# An antibody Fv on the helical surface of NblA

The surface this antibody Fv covers on NblA, the phycobilisome degradation protein of Nostoc, is built from helices. It presents an aromatic patch, a neighbouring run of acidic side chains, and a mixed region of charged and greasy residues.

Target: MNEYDYLRAFVMERFDSEVTTEVDPLHDQHKLLLLQKNYLEAARLETLRDRILQELYIKRARAEEIINWLSLDNQLRRECTT

Starting Fv: VH: EVQLQQSGAELVRPGALVKLSCKASGFTFEIYYMHWVKQRPEQGLEWIGRIFPLTGRTIYDPKFQGKASITADTSSNTAYLQLSSLTSEDTAVYYCARSDMNLGGYGMEYWGQGTSVTVSS VL: DIQMTQSPASLSVSVGETVTITCRASENVYNSLAWYQQKQGKSPQLLVYAASKLADGVPSRFSGSGSGTQYSLKINSLQSEDFGNYYCQHGIRGPLRTFGGGTKLEIK

Predicted starting complex, target first:
């Protein structure tokens, strides 16, 4: 069970790192565009930023599902052998 | 059971430095985010930052950059908050808290009891 | 930095009433939103995570809802032990975990 907790922790840490490097700069750029009243480019950046963030969420959710499935399968195998 | 036991109250002078501790038990410390939260008297909660103890990677609210330093010692299961150049605005209760990957990283389920820091001249 | 605007700032209500507290985020937080209760002199306690899931041991009279930028905490049939402060918090965006300004719930 502890090895699955380590896997979950690495998935979360990787997601957090990816948001920091790929999404946060777009958020900062978006704020700057709004201050400049460049609403067209701000809207385009919103769409890009939200798409990237959604993809990161899907990636995390899929990894978590796989880990949960592996953990359940391992538990069922132990119960069947006893 | 999960427990976070914080260090005792501090009475310190302006300009000094203080280091608060949060000793964890009942879980695998190194793989859970540890957060620090500030609460001034009659004020709301302010998130200071967090650490992932296994790697030592920290993230801070920009408001606390240069004020706060978060560290962790995985051999003692203890997280630390160091506050430097203390002023009266640093007088507050400081909480440690653990967020949980089992909750999808969305909430801080376990909190320490809080440590009161009083900065007086 | 995602700004969290919480309303109302305070409420005075009677036992048995239903209360709704709202939290508006400056941008989509993708249901990465938590609610906390803090009673006087105590540490905060997690009530709701992932916008709508109740933390263990939380009475079913509490419920969370919302999506996108707008979220709510509802307390049905308010009890005397429910007074205190309530905070929302997003937990996903960038390096920041930002709390709302809080709602003080007073029993009339």
């Amino acid at each position: 069970m502890n090895e699955y907790d380590y896997l979950r922790a690495f998935v979360m840490e990787r997601f957090d790192s990816e948001v920091t490097t790929e999404v946060d700069p777009l958020h900062d750029q978006h704020k700057l565009l709004l201050l400049q009243k460049n609403y067209l480019e701000a809207a385009r950046l919103e769409t890009l930023r939200d798409r990237i963030l959604q993809e990161l969420y899907i990636k995390r959710a899929r990894a978590e599902e796989i880990i949960n499935w592996l953990s359940l399968d391992n538990q069922l195998r132990r119960e069947c052998t006893t | 059971e999960v427990q976070l036991q914080q260090s005792g109250a501090e009475l310190v002078r302006p300009g000094a430095l203080v280091k608060l501790s949060c000793k964890a038990s009942g879980f695998t410390f190194e793989i859970y985010y540890m957060h620090w939260v500030k609460q001034r008297p009659e004020q709301g909660l302010e998130w200071i930052g967090r650490i992932f103890p296994l790697t030592g990677r920290t993230i801070y609210d920009p408001k606390f950059q240069g004020k706060a330093s978060i560290t962790a010692d995985t051999s003692s299961n203890t997280a630390y908050l160091q506050l430097s150049s203390l002023t009266s605005e640093d007088t507050a209760v400081y909480y440690c808290a653990r967020s949980d990957m089992n909750l999808g990283g969305y909430g801080m389920e376990y909190w320490g009891q809080g440590t009161s820091v009083t900065v007086s001249s | 930095d995602i700004q969290m605007t919480q309303s109302p700032a305070s409420l005075s209500v009677s036992v048995g009433e239903t209360v709704t507290i709202t939290c508006r985020a400056s941008e989509n937080v993708y249901n990465s939103l938590a609610w906390y209760q803090q009673k006087q002199g105590k540490s905060p306690q997690l009530l709701v995570y992932a916008a709508s899931k109740l933390a263990d041991g939380v009475p079913s009279r509490f419920s969370g809802s919302g999506s996108g930028t707008q979220y709510s905490l509802k307390i049905n049939s308010l009890q005397s032990e429910d007074f205190g402060n309530y905070y929302c918090q997003h937990g996903i965006r960038g390096p920041l975990r930002t709390f709302g300004g809080g709602t003080k719930l007073e029993i009339k």

Residues are numbered sequentially along each chain, not by an antibody scheme. Binder residues are marked VH or VL, and unmarked residues belong to the target. At the start, VH lies along the helix from Asp5 to Asp16, while VL meets His27, Arg49, Leu53 and Tyr57.

Every structure and change in binding described here is computed, not measured. Each round edits the best design so far, called the parent.

## Round 1: VH Arg57→Asn/Met101→Lys

The predicted verdict on VH Arg57→Asn/Met101→Lys is a greatly impaired binder. In the parent, VH Arg57 forms salt bridges with Glu13 and Asp16, and VH Met101 lies against Arg8 and Ala9. The variant cannot be placed reliably on the target. Losing the arginine's bridges could be responsible, as could bringing a positive charge near Arg8.

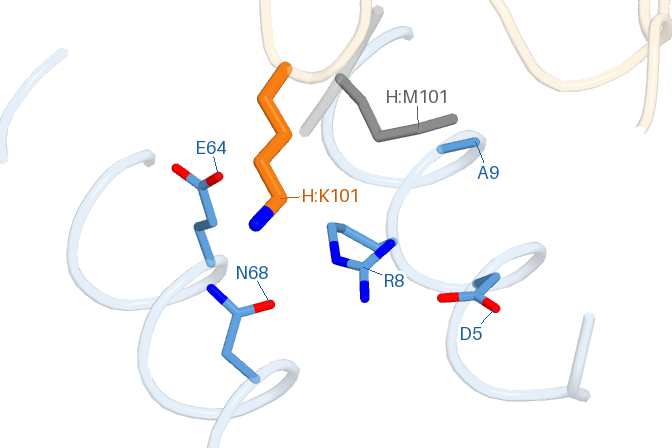
VH Met101→Lys near Asp5, Arg8 and Ala9, with the old side chain in gray, the new one in orange and target residues in blue. Dashes in these pictures mark polar contacts in a single prediction; the text follows the consensus of the predictions, so the two can differ.

## Round 2: VH Ile31→Leu/Ile59→Leu

With VH Ile31→Leu/Ile59→Leu, predicted affinity decreases. VH Ile31 rests on Asp5 and Tyr6, whereas VH Ile59 only grazes Asp16 and Thr20. Both edits keep the side chain's size but move its branch point, which may spoil a close fit. No dependable structure emerges to show which matters.

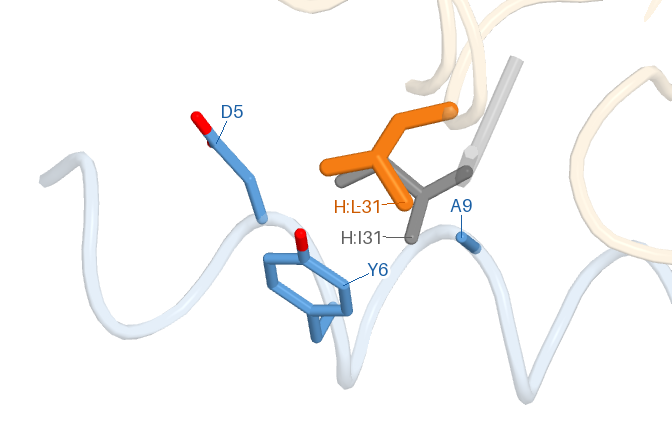
VH Ile31→Leu beside Asp5, Tyr6 and Ala9.

## Round 3: VH Arg57→His/Tyr106→Asp

Our model estimates that VH Arg57→His/Tyr106→Asp diminishes binding. Histidine is shorter than arginine and mostly neutral, so it is a poor candidate for bridging Glu13 and Asp16. VH Tyr106 has no lasting target contact, though an aspartate there could disturb its loop. The variant's placement is uncertain, and the two effects cannot be separated.

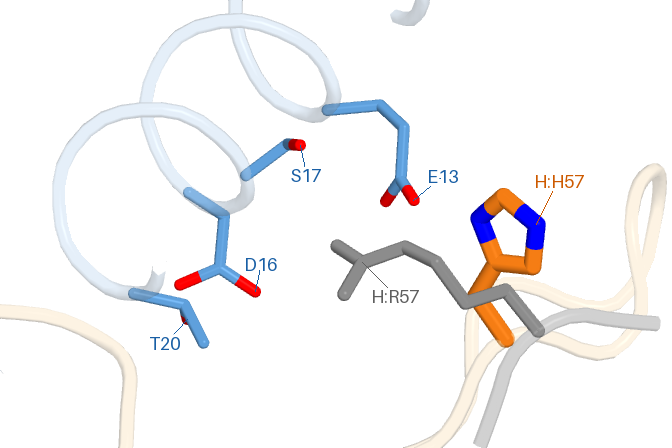
VH Arg57→His near Glu13, Asp16, Ser17 and Thr20.

## Round 4: VH Glu30→Thr/Tyr33→Ala

Compared with the parent, VH Glu30→Thr/Tyr33→Ala produces looser predicted binding. VH Glu30 lies against Tyr6 and hydrogen-bonds to it. VH Tyr33 covers Met12 and Glu13, with a hydrogen bond to the latter. The smaller replacements probably cannot reach these partners, although no trustworthy model of the complex confirms this.

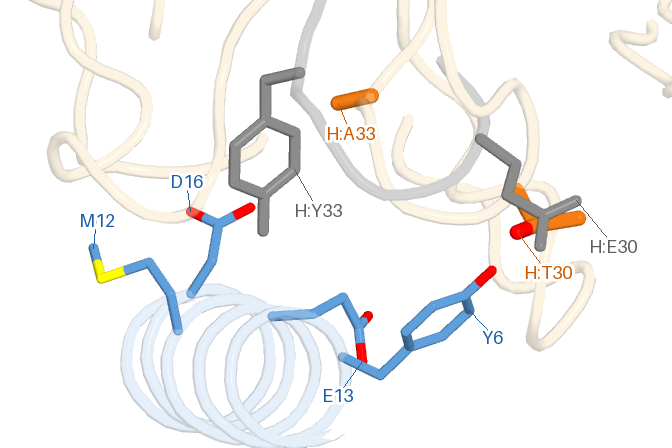
VH Glu30→Thr/Tyr33→Ala with Tyr6, Met12, Glu13 and Asp16.

## Round 5: VH Ile31→Met

VH Ile31→Met is predicted to be an impaired binder. Its position on the target is unresolved, but this single edit shows that hydrophobicity alone is not enough. The spot over Asp5 and Tyr6 seems to suit isoleucine's compact, β-branched shape, which both methionine and leucine lack.

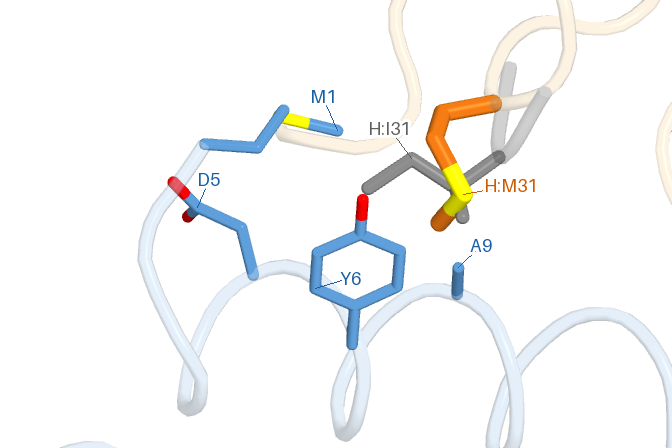
VH Ile31→Met near Met1, Asp5, Tyr6 and Ala9.

## Round 6: VH Leu54→Tyr

The computed affinity of the VH Leu54→Tyr variant increases. Leucine touches Phe10 alone, while tyrosine lies against both Tyr6 and Phe10. Nearby, VH Phe52 also gains contact with Phe10. The broad ring appears to complete an aromatic cluster shared between the two proteins. This variant becomes the parent.

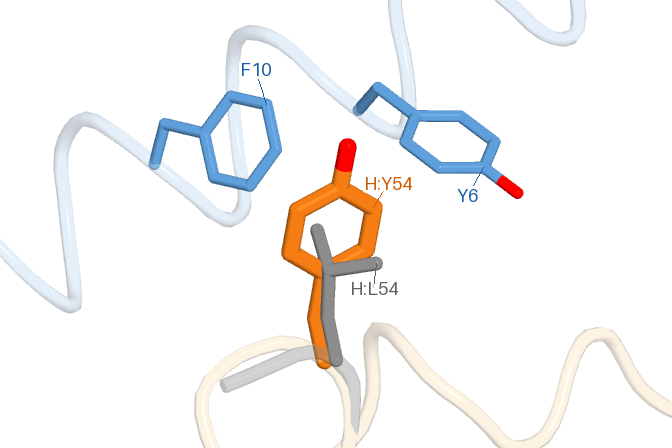
VH Leu54→Tyr beside Tyr6 and Phe10.

## Round 7: VH Glu30→Asp

By our estimate, VH Glu30→Asp sharply diminishes binding. The charge stays, but the side chain is shorter by one methylene, and no convincing arrangement of the complex is found. Glutamate's length is probably what lets it both lie on Tyr6 and hydrogen-bond to it, a reading that also fits the threonine variant.

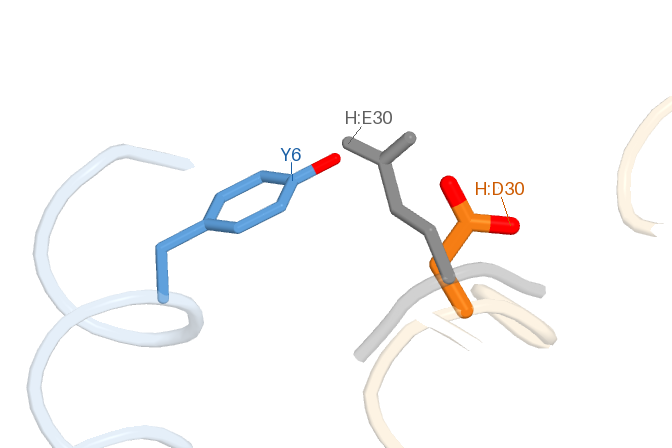
VH Glu30→Asp next to Tyr6.

## Round 8: VL Arg93→Ile/Gly94→Tyr

Set against the parent, VL Arg93→Ile/Gly94→Tyr gives tighter modelled binding. In that parent, VL Arg93 forms a salt bridge with Asp24 and a hydrogen bond to His27, and VL Gly94 merely brushes Asp16 and Val19. Now VL Ile93 rests on Leu53, while VL Tyr94 lies against His27 and hydrogen-bonds to Arg49.

The new packing apparently outweighs the lost polar bonds, along with the lost contacts of VH Tyr33 with Met12 and VL Ile92 with Tyr57. Neither edit can be credited alone, and both are carried forward.

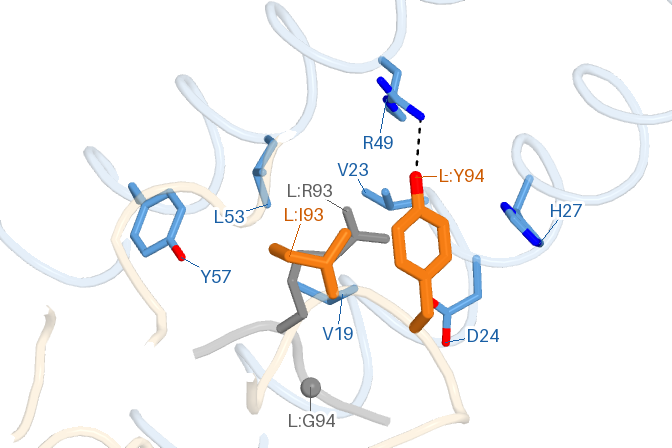
VL Arg93→Ile/Gly94→Tyr among Asp24, His27, Arg49 and Leu53.

## Round 9: VL Glu27→Met

For VL Glu27→Met, the computed verdict is a severely impaired binder. Methionine still touches Arg49 but cannot form glutamate's salt bridge, the likeliest cause of the loss. Other contacts shift too: VL Tyr30 trades its hydrogen bond with the Asp50 side chain for one with the backbone, and VL Pro95 leaves Asp24.

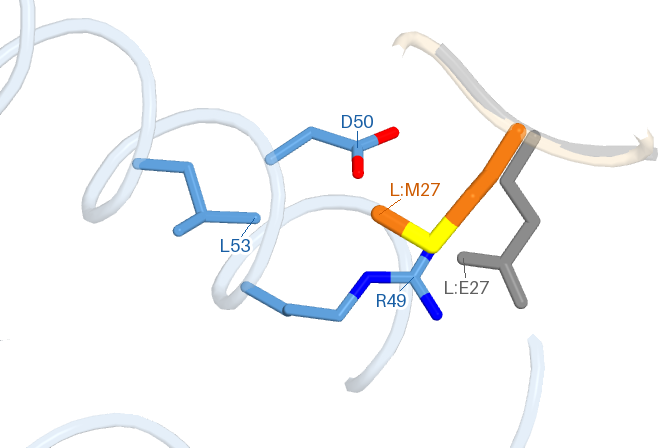
VL Glu27→Met near Arg49, Asp50 and Leu53, with the old binder laid onto the new pose.

## Round 10: VH Tyr54→Leu

Predicted affinity falls steeply with VH Tyr54→Leu. This reverses round 6 in a parent that now carries the VL edits, and it leaves no well-defined complex. The result supports the inference that a ring spanning Tyr6 and Phe10 serves better than a smaller aliphatic group.

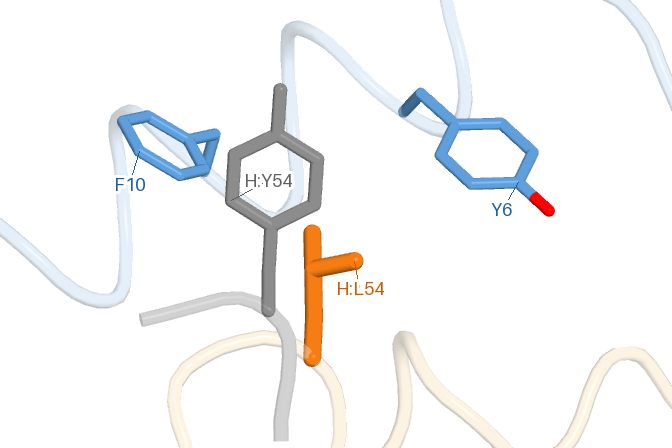
VH Tyr54→Leu beside Tyr6 and Phe10.

## Round 11: VH Arg57→Trp

The model estimates that VH Arg57→Trp greatly weakens binding. The parent's arginine bridges Glu13 and Asp16 and lies against Asp16 and Ser17. Tryptophan offers a large flat surface but no charge, and the variant finds no secure placement. Bulk seems a poor substitute for pairing with the two acids.

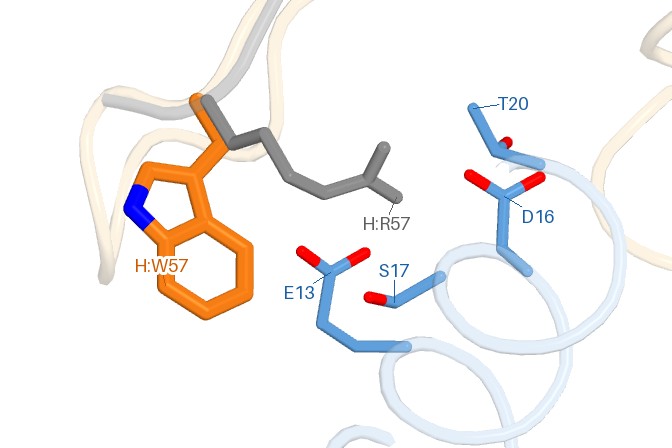
VH Arg57→Trp near Glu13, Asp16 and Ser17, with the variant laid onto the parent's pose.

## Round 12: VH Arg57→Ser

Relative to the parent, VH Arg57→Ser produces much looser predicted binding. How this variant would sit is also unclear. Serine is too small to crowd the site, which suggests that the trouble lies in losing arginine's interactions with Glu13 and Asp16.

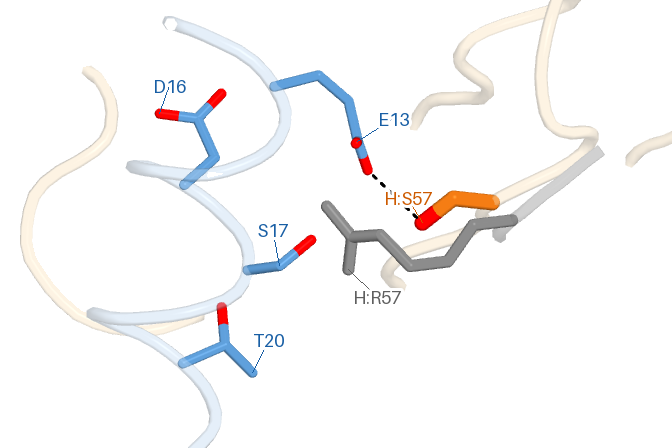
VH Arg57→Ser near Glu13, Asp16, Ser17 and Thr20.

## Round 13: VH Tyr106→Phe

VH Tyr106→Phe is predicted to be a roughly equivalent binder. Tyrosine makes no persistent target contact here, whereas phenylalanine touches Met12. VL Ile92 also regains Tyr57, and VL Tyr94 meets Val19. The hydroxyl seems dispensable, but the added contacts bring no clear benefit, and the parent keeps its tyrosine.

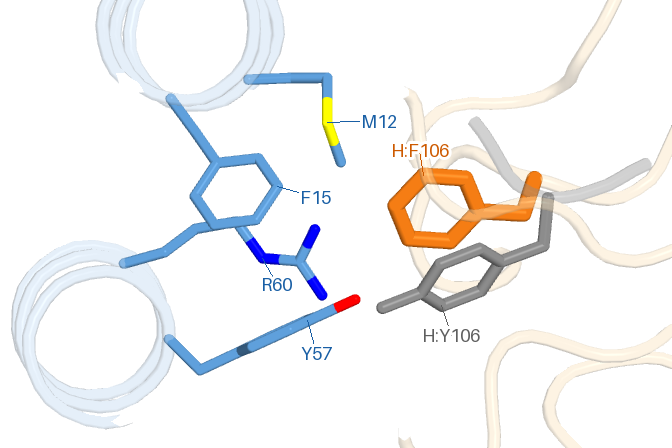
VH Tyr106→Phe near Met12, Phe15, Tyr57 and Arg60.

## Round 14: VH Met101→Leu/Gly105→Leu

The modelled affinity of VH Met101→Leu/Gly105→Leu drops markedly. VH Leu101 keeps methionine's contacts with Asp5 and Ala9. VH Gly105 only skims Met12, while its replacement reaches Asp16, Tyr57 and Arg60. These contacts do not explain the loss. The loop may need glycine's flexibility, or leucine may sit badly between charged groups, but neither edit is tested alone.

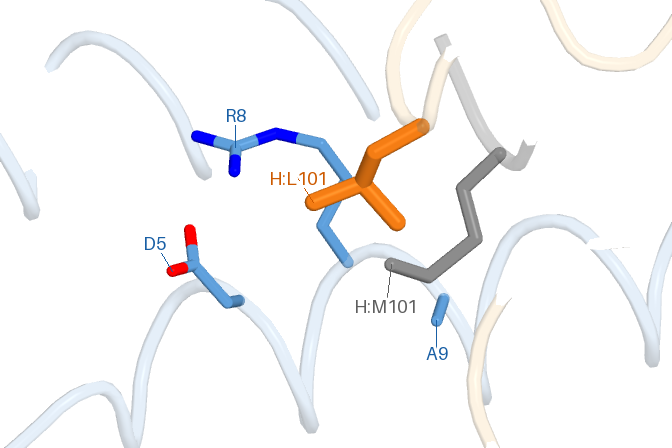
VH Met101→Leu beside Asp5, Arg8 and Ala9.

## Round 15: VH Arg50→Lys

Our model estimates that VH Arg50→Lys boosts binding. Both side chains form a salt bridge with Asp16. Elsewhere, VL Glu27 gains packing against His27 as VL Tyr94 loses it. The contacts give no clear reason for the gain, though the smaller ammonium group may fit more easily beside an acid that VH Arg57 also engages. The lysine is carried forward.

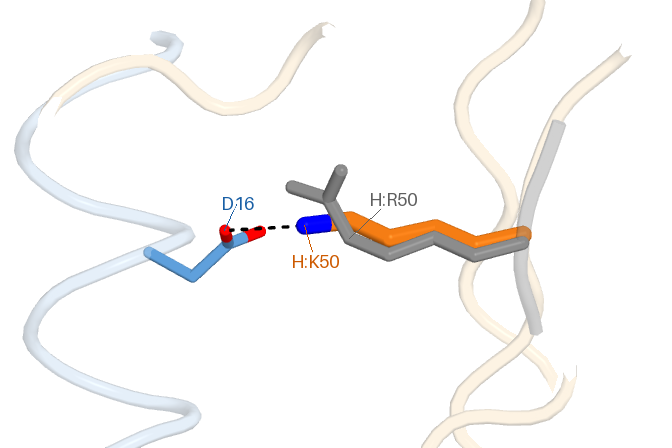
VH Arg50→Lys next to Asp16.

## Round 16: VH Arg57→Lys

Against the parent, VH Arg57→Lys gives far looser computed binding. The positive charge remains, yet the complex cannot be modelled with assurance. Arginine's broad guanidinium group can engage Glu13 and Asp16 together, which lysine's single amino group probably cannot do here. That inference fits every replacement tried at this position.

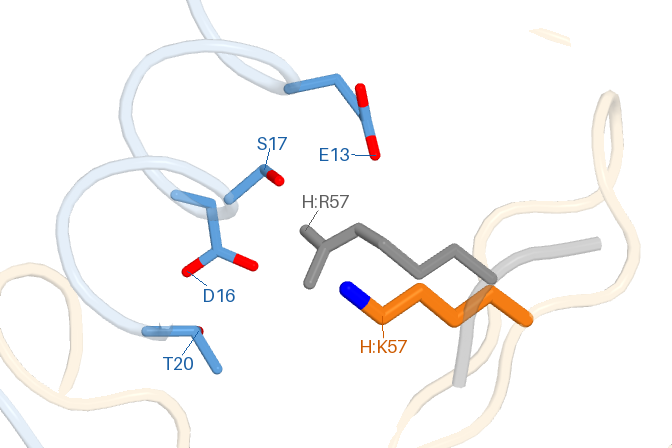
VH Arg57→Lys near Glu13, Asp16, Ser17 and Thr20.

## The resulting design

The best design overall comes from round 15 and carries VH Arg50→Lys/Leu54→Tyr and VL Arg93→Ile/Gly94→Tyr. It is predicted to bind far better than the starting Fv, with moderate confidence in the modelled interface.

Final Fv: VH: EVQLQQSGAELVRPGALVKLSCKASGFTFEIYYMHWVKQRPEQGLEWIGKIFPYTGRTIYDPKFQGKASITADTSSNTAYLQLSSLTSEDTAVYYCARSDMNLGGYGMEYWGQGTSVTVSS VL: DIQMTQSPASLSVSVGETVTITCRASENVYNSLAWYQQKQGKSPQLLVYAASKLADGVPSRFSGSGSGTQYSLKINSLQSEDFGNYYCQHGIIYPLRTFGGGTKLEIK

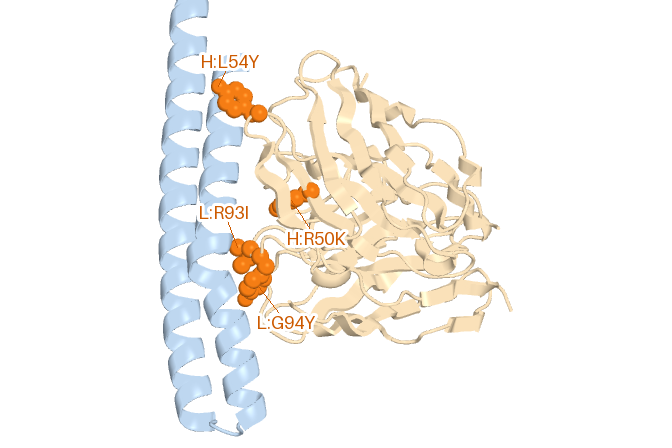
The whole final complex, with the target in pale blue, the binder in pale orange and the side chains that differ from the start as orange spheres.

## What this target wants from a binder

At the aromatic patch, the predictions favor a ring that spans Tyr6 and Phe10, supplied by VH Tyr54 with VH Phe52 alongside. Around Tyr6 they also favor the reach of VH Glu30 and the β-branched shape of VH Ile31.

At Glu13 and Asp16, they favor positive groups matched to their positions: arginine at VH 57, where it bridges both acids, and lysine at VH 50, where it pairs with Asp16 alone. VH Tyr33 adds a hydrogen bond to Glu13, though it is never edited by itself.

On the VL side, they favor the carboxylate of VL Glu27 opposite Arg49. They also favor VL Ile93, which rests on Leu53, together with VL Tyr94, a preference shown only for the pair.

The predictions argue against replacing VH Arg57, shortening VH Glu30, removing the ring at VH 54, neutralizing VL Glu27, or putting leucine at both VH 101 and VH 105. On this surface, neither a conservative substitution nor an extra contact guarantees that predicted binding is preserved.